User: What is the target, and where does the antibody sit?

Target: MNFTCRYDLKGFSNELGLPLKDMADLFSELIKEIKGELLEARNVLETRNLESLKQINHNIKGISANYRILDLYEQSCQISNALKISCDNQTLQSLFDNLFLTFESAVQEIIAFFAHEGIDISQ

Starting Fv: VH: QVQLVQSGAEVKKPGASVKVSCKGSGYRFTFSGMHWVRQAPGQRLEWIGEIIPLVKKGKYNQKFKGRVTLTVDISASTAYMELSSLRSEDTAVYYCARLPYSGLVGMEIWGQGTLVTVSS VL: DVVMTQSPLSLPVTPGEPASISCRSSQSLLHENFGTFLNWYLQKPGQSPQLLIYGASNRASGVPDRFSGSGSGTDFTLKISRVEAEDVGVYYCMQNLQSPLTFGQGTKVEIK

Modelled complex:
């Protein structure tokens, strides 16, 4: 079983000074928070509330940076730039769809990492 | 709106302990880290430590190791900082402060401060 | 610990003139992937500190655009393009890359 993770979660555990079990609890809540923001973004895109989209993306960007989820952070930066130049709704929809796909992939990697360490955070 | 409201001023004698409370409202208390910072008269801001309410663990400035305990009451959305074996140099205004997403990004919200006076 | 050094420590200003405050860190504040972990705060007389700049150059919500931050690595600057009377107080830089979090000495900005 070849088991690689795109994110250096052991290194981040050392940065935080938290054992992996506590970090797993933190990431479980993180996953719930980002998922809620992304689902709200889909709803807000349908009603075209650009100010809410800016706030949602700001939150995801901050969470991603603070928890070292690099690809999610980078895509949130792209969305920030698109919002500054008032991209059309189809472009914004495409960017948020890609963000959601990246999030789903990140979640699978994080779950797999903790499972490899003997910790179940799937839920 | 996000608010942090601290307990009132305290006057203590050397050797005593003080416990300052910080009640948060308008945000997810369990998720955000709570920081404690003090400022002695005429001095710079000094970081005491942080606690992450969800895991009830945090980091402490080594300067205060063994004298500071950070705790939380999640049901009351309240963080506590207890400083023991007080000395006159512990006289300061003590602040709680929240980083919405711990680290790089986000608005920082500060409590109003709690003056602790340690006089012999 | 990362030592944060501000200059000047006292900055008398005339309203309408520019002002500049330097902050130097004893170690790089640049994270390989997530930017620079340098913040600026203003503590107005009798108030709690308030965040002005995060990530070296990003203005916090509600902060006027006359405030700007720059720098990277170990050398940072806060600029006020046109000082207003309400800008008086003590300005602090702070690093949040490494524990313990550390502040500069402060720069007291006051009207001449």
């Amino acid at each position: 079983m070849n088991f690689t993770c795109r994110y250096d979660l052991k290194g981040f555990s050392n940065e935080l000074g938290l054992p992996l079990k506590d970090m797993a609890d933190l990431f479980s809540e993180l996953i719930k928070e980002i998922k809620g923001e992304l689902l709200e973004a889909r709803n807000v895109l349908e009603t075209r509330n650009l100010e809410s989209l800016k706030q949602i993306n700001h939150n995801i960007k901050g969470i991603s940076a603070n928890y070292r989820i690099l690809d999610l952070y980078e895509q949130s930066c792209q969305i920030s730039n698109a919002l500054k130049i008032s991209c059309d709704n189809q472009t914004l929809q495409s960017l948020f769809d890609n963000l959601f796909l990246t999030f789903e992939s990140a979640v699978q990697e994080i779950i797999a990492f903790f499972a490899h360490e003997g910790i179940d955070i799937s839920q | 709106q996000v608010q942090l409201v601290q307990s009132g001023a305290e006057v203590k004698k050397p050797g005593a302990s003080v416990k300052v409370s910080c009640k948060g409202s308008g945000y997810r208390f369990t998720f955000s880290g709570m920081h404690w910072v003090r400022q002695a008269p005429g001095q710079r801001l000094e970081w005491i430590g942080e606690i992450i309410p969800l895991v009830k663990k945090g980091k402490y400035n080594q300067k205060f190791k063994g004298r500071v305990t950070l705790t939380v009451d999640i049901s009351a959305s309240t963080a506590y900082m207890e400083l023991s074996s007080l000395r006159s140099e512990d006289t300061a205004v003590y602040y709680c402060a929240r980083l919405p997403y711990s680290g790089l990004v986000g608005m920082e919200i500060w409590g109003q401060g709690t003056l602790v006076t340690v006089s012999s | 610990d990362v030592v944060m050094t501000q200059s000047p420590l006292s900055l008398p200003v005339t309203p309408g003139e520019p002002a500049s405050i330097s902050c130097r860190s004893s170690q790089s504040l640049l994270h390989e992937n997530f930017g620079t972990f340098l913040n600026w705060y203003l503590q107005k007389p009798g108030q709690s500190p308030q965040l002005l700049i995060y990530g070296a150059s990003n203005r916090a919500s509600g902060v006027p655009d006359r405030f700007s931050g720059s720098g990277s690595g170990t050398d940072f600057t806060l600029k006020i393009s046109r000082v207003e009377a309400e800008d008086v107080g003590v300005y602090y830089c702070m690093q949040n890359l490494q524990s313990p979090l550390t502040f500069g000495q402060g720069t007291k900005v006051e009207i001449k």

Model: It is an HPt domain-containing protein from Desulfosporosinus. The site is mostly helical, mixing acidic D22, E29 and E33 with nonpolar L26 and L70, beside a loop carrying R68. All structures and outcomes here are computed predictions, not measurements. Numbering is sequential along each chain; antibody residues are marked heavy or light, and unmarked residues are the target's.

User: What does the first step, heavy L54H + heavy V55Y + light N33Y, do?

Model: It comes out far behind in the prediction. Originally, heavy L54 and V55 in CDR-H2 cover D22, D25 and L26, while light N33 in CDR-L1 meets L70. The bulkier rings may not fit, but the mutant cannot be placed reliably, so no contact explains the loss.

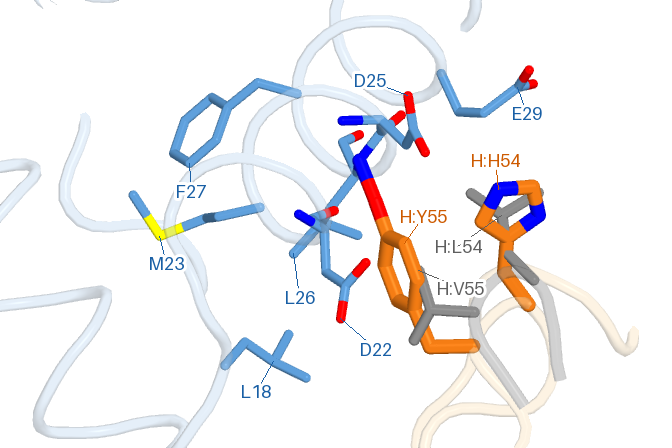
Heavy L54H + V55Y near D22, D25 and L26, with old side chains gray, new ones orange and target residues blue. Only one of the repeated predictions is pictured each time, with dashes for its possible hydrogen bonds; the text follows the consensus of the predictions, so the two can differ.

User: And heavy Y27K + L54V + M107D?

Model: Predicted affinity increases, and this becomes the template, the design that further mutations build on. In CDR-H1, heavy K27 forms salt bridges with E33 and E37, where tyrosine had no stable contact. Heavy V54 keeps L26 and trades D25 for E29. Heavy 107 in CDR-H3 makes no lasting contact either way here. Charge pairing plausibly helps, but no mutation is isolated.

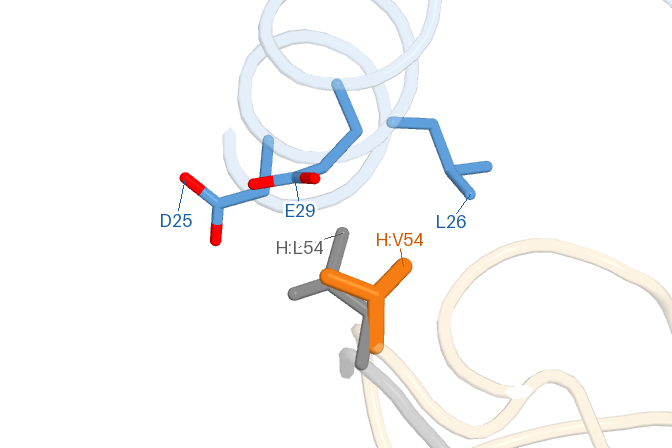
Heavy L54V beside D25, L26 and E29.

User: What about heavy V55I?

Model: It outperforms the template in silico and is carried forward. Valine touches L18 and D22; isoleucine lies against L18, D25 and L26. Its extra carbon probably fits this leucine patch better.

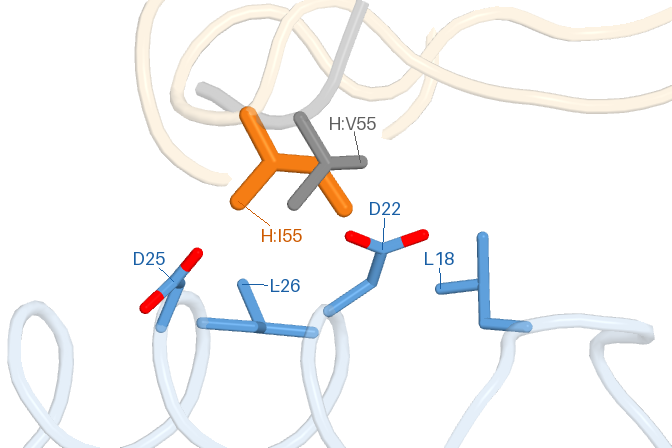
Heavy V55I with L18, D22, D25 and L26.

User: How does heavy F31R + heavy Y101K + light F34E fare?

Model: It brings a large predicted loss. Heavy R31 in CDR-H1 pairs with E33 and light E34 with R68, but the rings' packing against L30 and L70 disappears. Heavy K101 in CDR-H3 keeps its backbone hydrogen bonds while losing F12, L16 and Y67. New salt bridges apparently cannot replace so much aromatic packing.

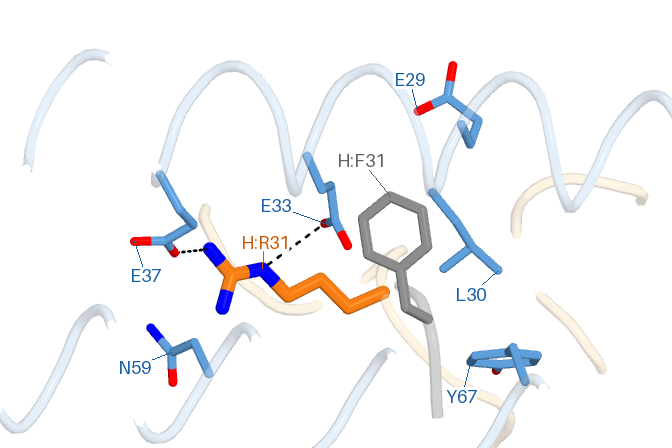
Heavy F31R near E29, L30, E33 and Y67.

User: And light F34W?

Model: Predicted affinity is essentially unchanged, so the template stays. Tryptophan retains phenylalanine's contacts with R68 and L70 and adds A65 and I69, suggesting that the smaller ring already suffices.

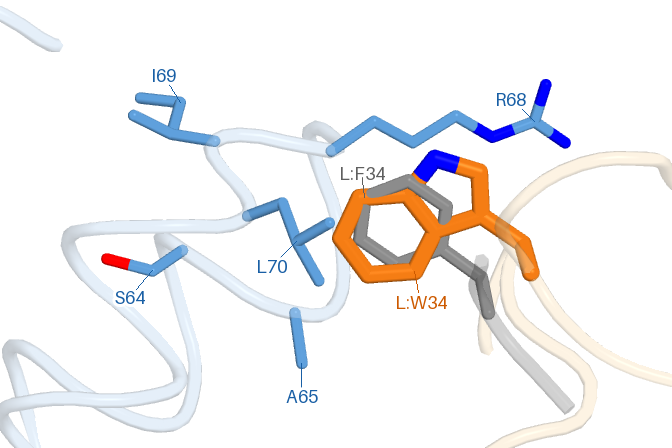
Light F34W beside A65, R68, I69 and L70.

User: What happens with heavy K57Y?

Model: It is far inferior by the score. This CDR-H2 lysine forms a salt bridge with D22; tyrosine instead touches L18 and hydrogen-bonds to the G17 backbone. Losing the charge pair is a likely cause, though heavy Y101 also sheds some packing.

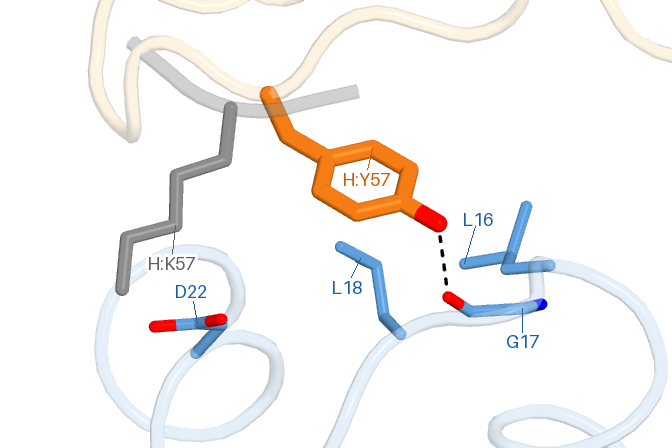
Heavy K57Y with G17, L18 and D22.

User: What about light H31Y?

Model: It comes out level in the prediction and is not kept. The CDR-L1 histidine only grazes E15 and R68, whereas tyrosine rests on R68 and hydrogen-bonds to D8. Losses elsewhere, including heavy I55 against L18, may offset that.

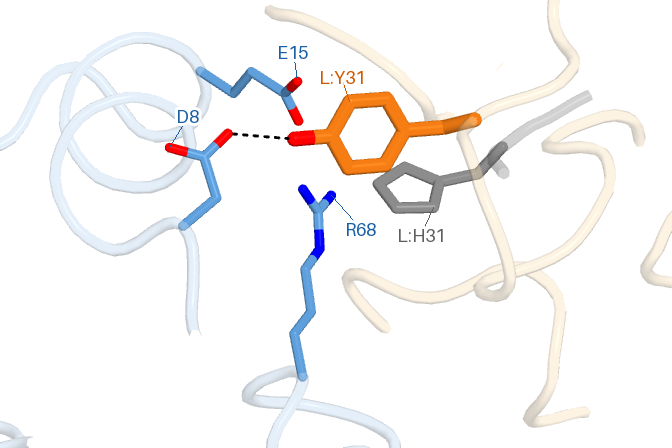
Light H31Y near D8, E15 and R68.

User: And heavy I55H + K57H + Y101I?

Model: This step underperforms badly in silico. It replaces the residues that pack against L26, pair with D22 and cover F12 and Y67. No trustworthy complex emerges, so the damage cannot be apportioned.

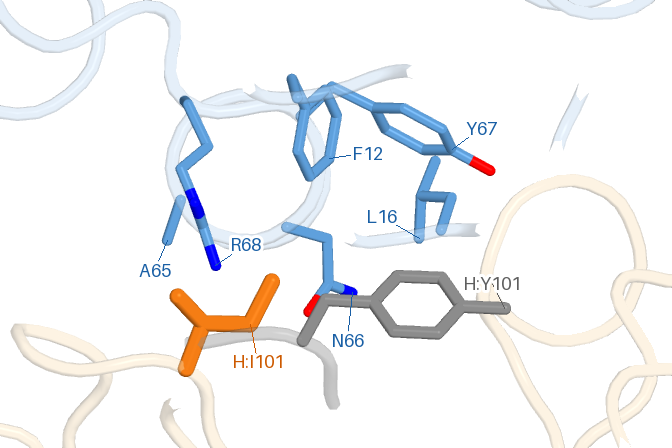
Heavy Y101I with F12, L16, N66 and Y67.

User: What does light N33I do?

Model: It roughly ties by the score, leaving the template in place. Asparagine sits against L70, while isoleucine only brushes it, so a more hydrophobic side chain seems to offer little here.

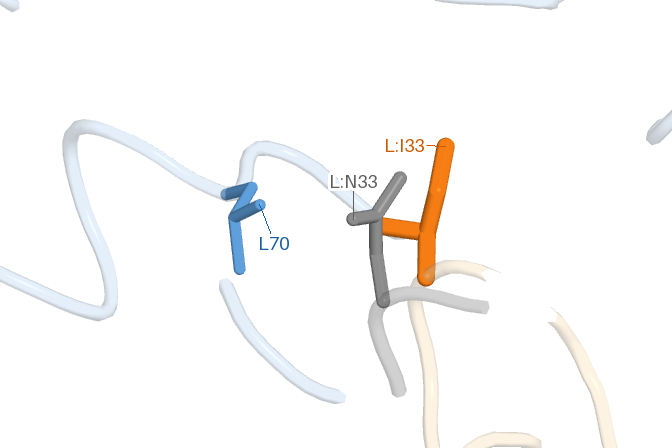
Light N33I beside L70.

User: How about heavy D107L?

Model: Predicted affinity decreases sharply. In the current template's model, the aspartate hydrogen-bonds to H58. Leucine holds no contact, the antibody shifts, and heavy Y101 loses its packing on F12 and L16 and its bond to N66. The aspartate may help position CDR-H3.

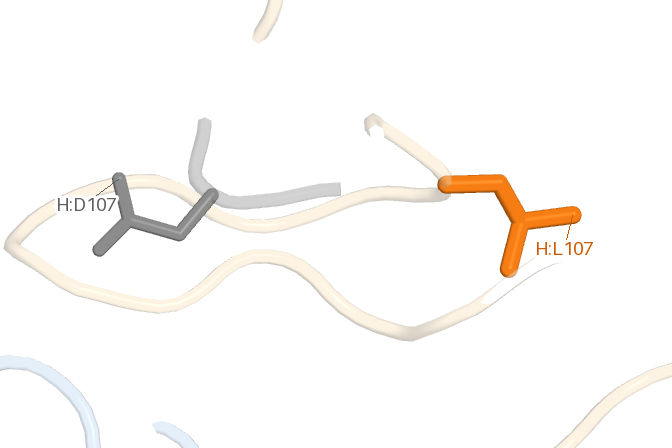
Heavy D107L, with the old binder laid onto the new pose and no target residue close enough to draw.

User: And heavy Y101R?

Model: It gives a large predicted gain and becomes the template. Arginine gives up tyrosine's packing on F12 and Y67, keeps L16 and the backbone bond to N66, and adds a hydrogen bond to the E15 backbone. Its long reach and guanidinium donors probably suit that carbonyl. Elsewhere, heavy K27 regains a salt bridge with E37, and light F37 meets R68.

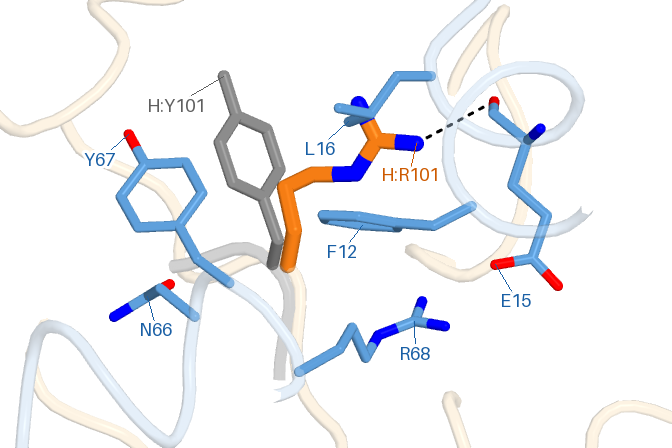
Heavy Y101R among F12, E15, L16, N66 and Y67.

User: What about heavy V54P?

Model: It comes out behind in the prediction. Both residues touch E29, although heavy F31 now trades E29 for I63. Proline may constrain the loop unfavorably; its own contact does not explain the result.

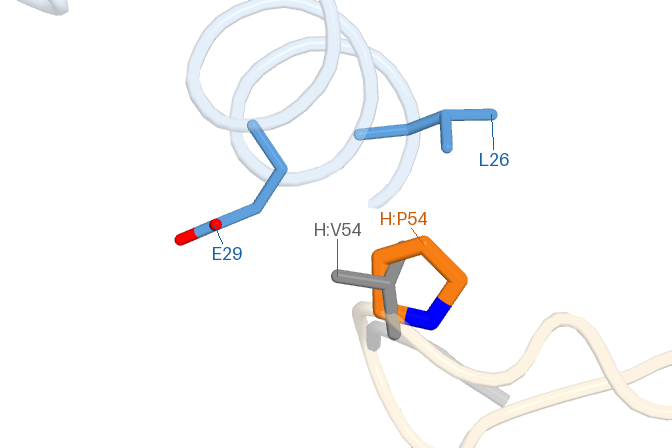
Heavy V54P beside L26 and E29.

User: How does heavy K57N fare?

Model: This is a predicted loss. The salt bridge disappears, as the short, neutral asparagine scarcely reaches D22, and heavy I55 leaves D25 and L26. Like tyrosine, it points to a need for positive charge here.

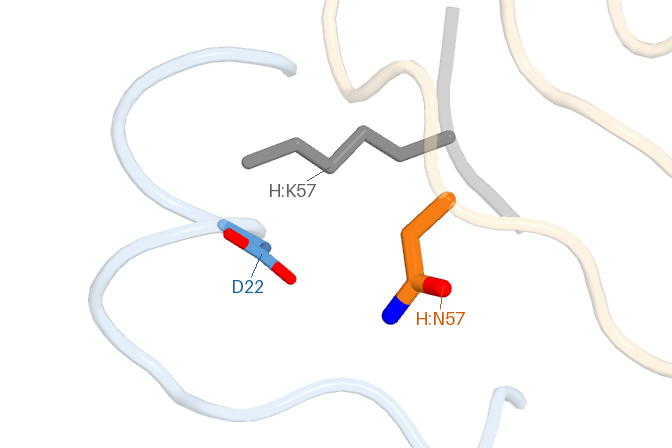
Heavy K57N near D22.

User: And heavy F31M + light N33L + light F34L?

Model: The combination is far inferior by the score. All three positions keep their partners, including L30, R68 and L70, but heavy K27 loses E33 and heavy R101 loses E15. Flat rings may support the interface better than aliphatic chains, though the mutations' effects cannot be separated.

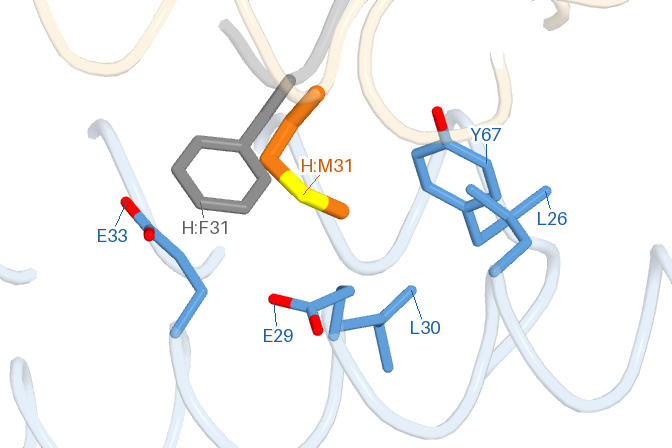
Heavy F31M with E29, L30, E33 and Y67.

User: What does heavy I52E do?

Model: Predicted affinity decreases greatly. This CDR-H2 isoleucine rests on L26; glutamate instead hydrogen-bonds to Y67, and heavy F31 loses its backbone bond to that tyrosine. Placing a charge against a nonpolar patch is probably costly.

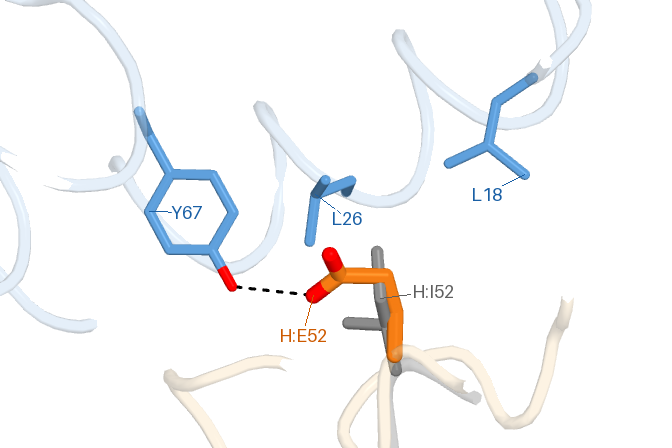
Heavy I52E near L18, L26 and Y67.

User: And heavy S32Y + heavy R101S + light L97F?

Model: It underperforms the template in silico. Heavy S32 in CDR-H1 only skims Y67, whereas tyrosine engages G62, I63 and N66. Heavy S101 still bonds through its backbone but loses E15 and L16. Light 97 in CDR-L3 goes from marginal contact to none that persists, and light S99 loses backbone bonds to E15 and L16. Those losses may outweigh the new packing.

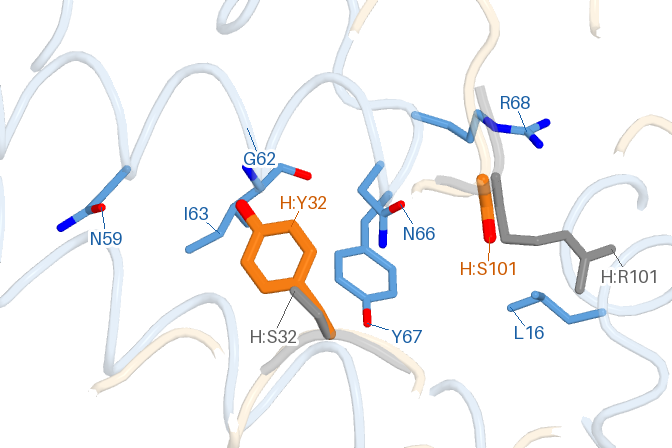
Heavy S32Y + R101S with L16, G62, I63 and N66.

User: Which design is best overall, and what does this target want?

Model: The best by prediction carries heavy Y27K + L54V + V55I + Y101R + M107D and comes out far ahead of the start.

Its sequence: VH: QVQLVQSGAEVKKPGASVKVSCKGSGKRFTFSGMHWVRQAPGQRLEWIGEIIPVIKKGKYNQKFKGRVTLTVDISASTAYMELSSLRSEDTAVYYCARLPRSGLVGDEIWGQGTLVTVSS VL: DVVMTQSPLSLPVTPGEPASISCRSSQSLLHENFGTFLNWYLQKPGQSPQLLIYGASNRASGVPDRFSGSGSGTDFTLKISRVEAEDVGVYYCMQNLQSPLTFGQGTKVEIK

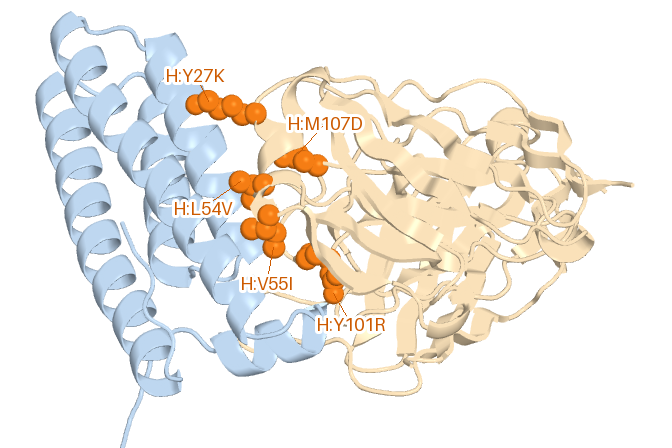
The whole final complex, with the target pale blue, the binder pale orange and side chains that differ from the start as orange spheres.

The predictions favor lysines facing the acidic helix: heavy K57 at D22 and, less certainly, heavy K27 at E33 and E37. Between them, they favor branched nonpolar heavy I52 and I55 over L26. In CDR-H3, they prefer heavy R101 reaching the E15 backbone, and aspartate over leucine at heavy 107. Aromatic rings appear useful at heavy 31, against L30, and light 34, against R68 and L70, though they are removed only in combined steps.

The predictions disfavor neutralizing heavy 57, glutamate at heavy 52 and proline at heavy 54. Larger rings at light 31 or 34 add contacts without a predicted gain.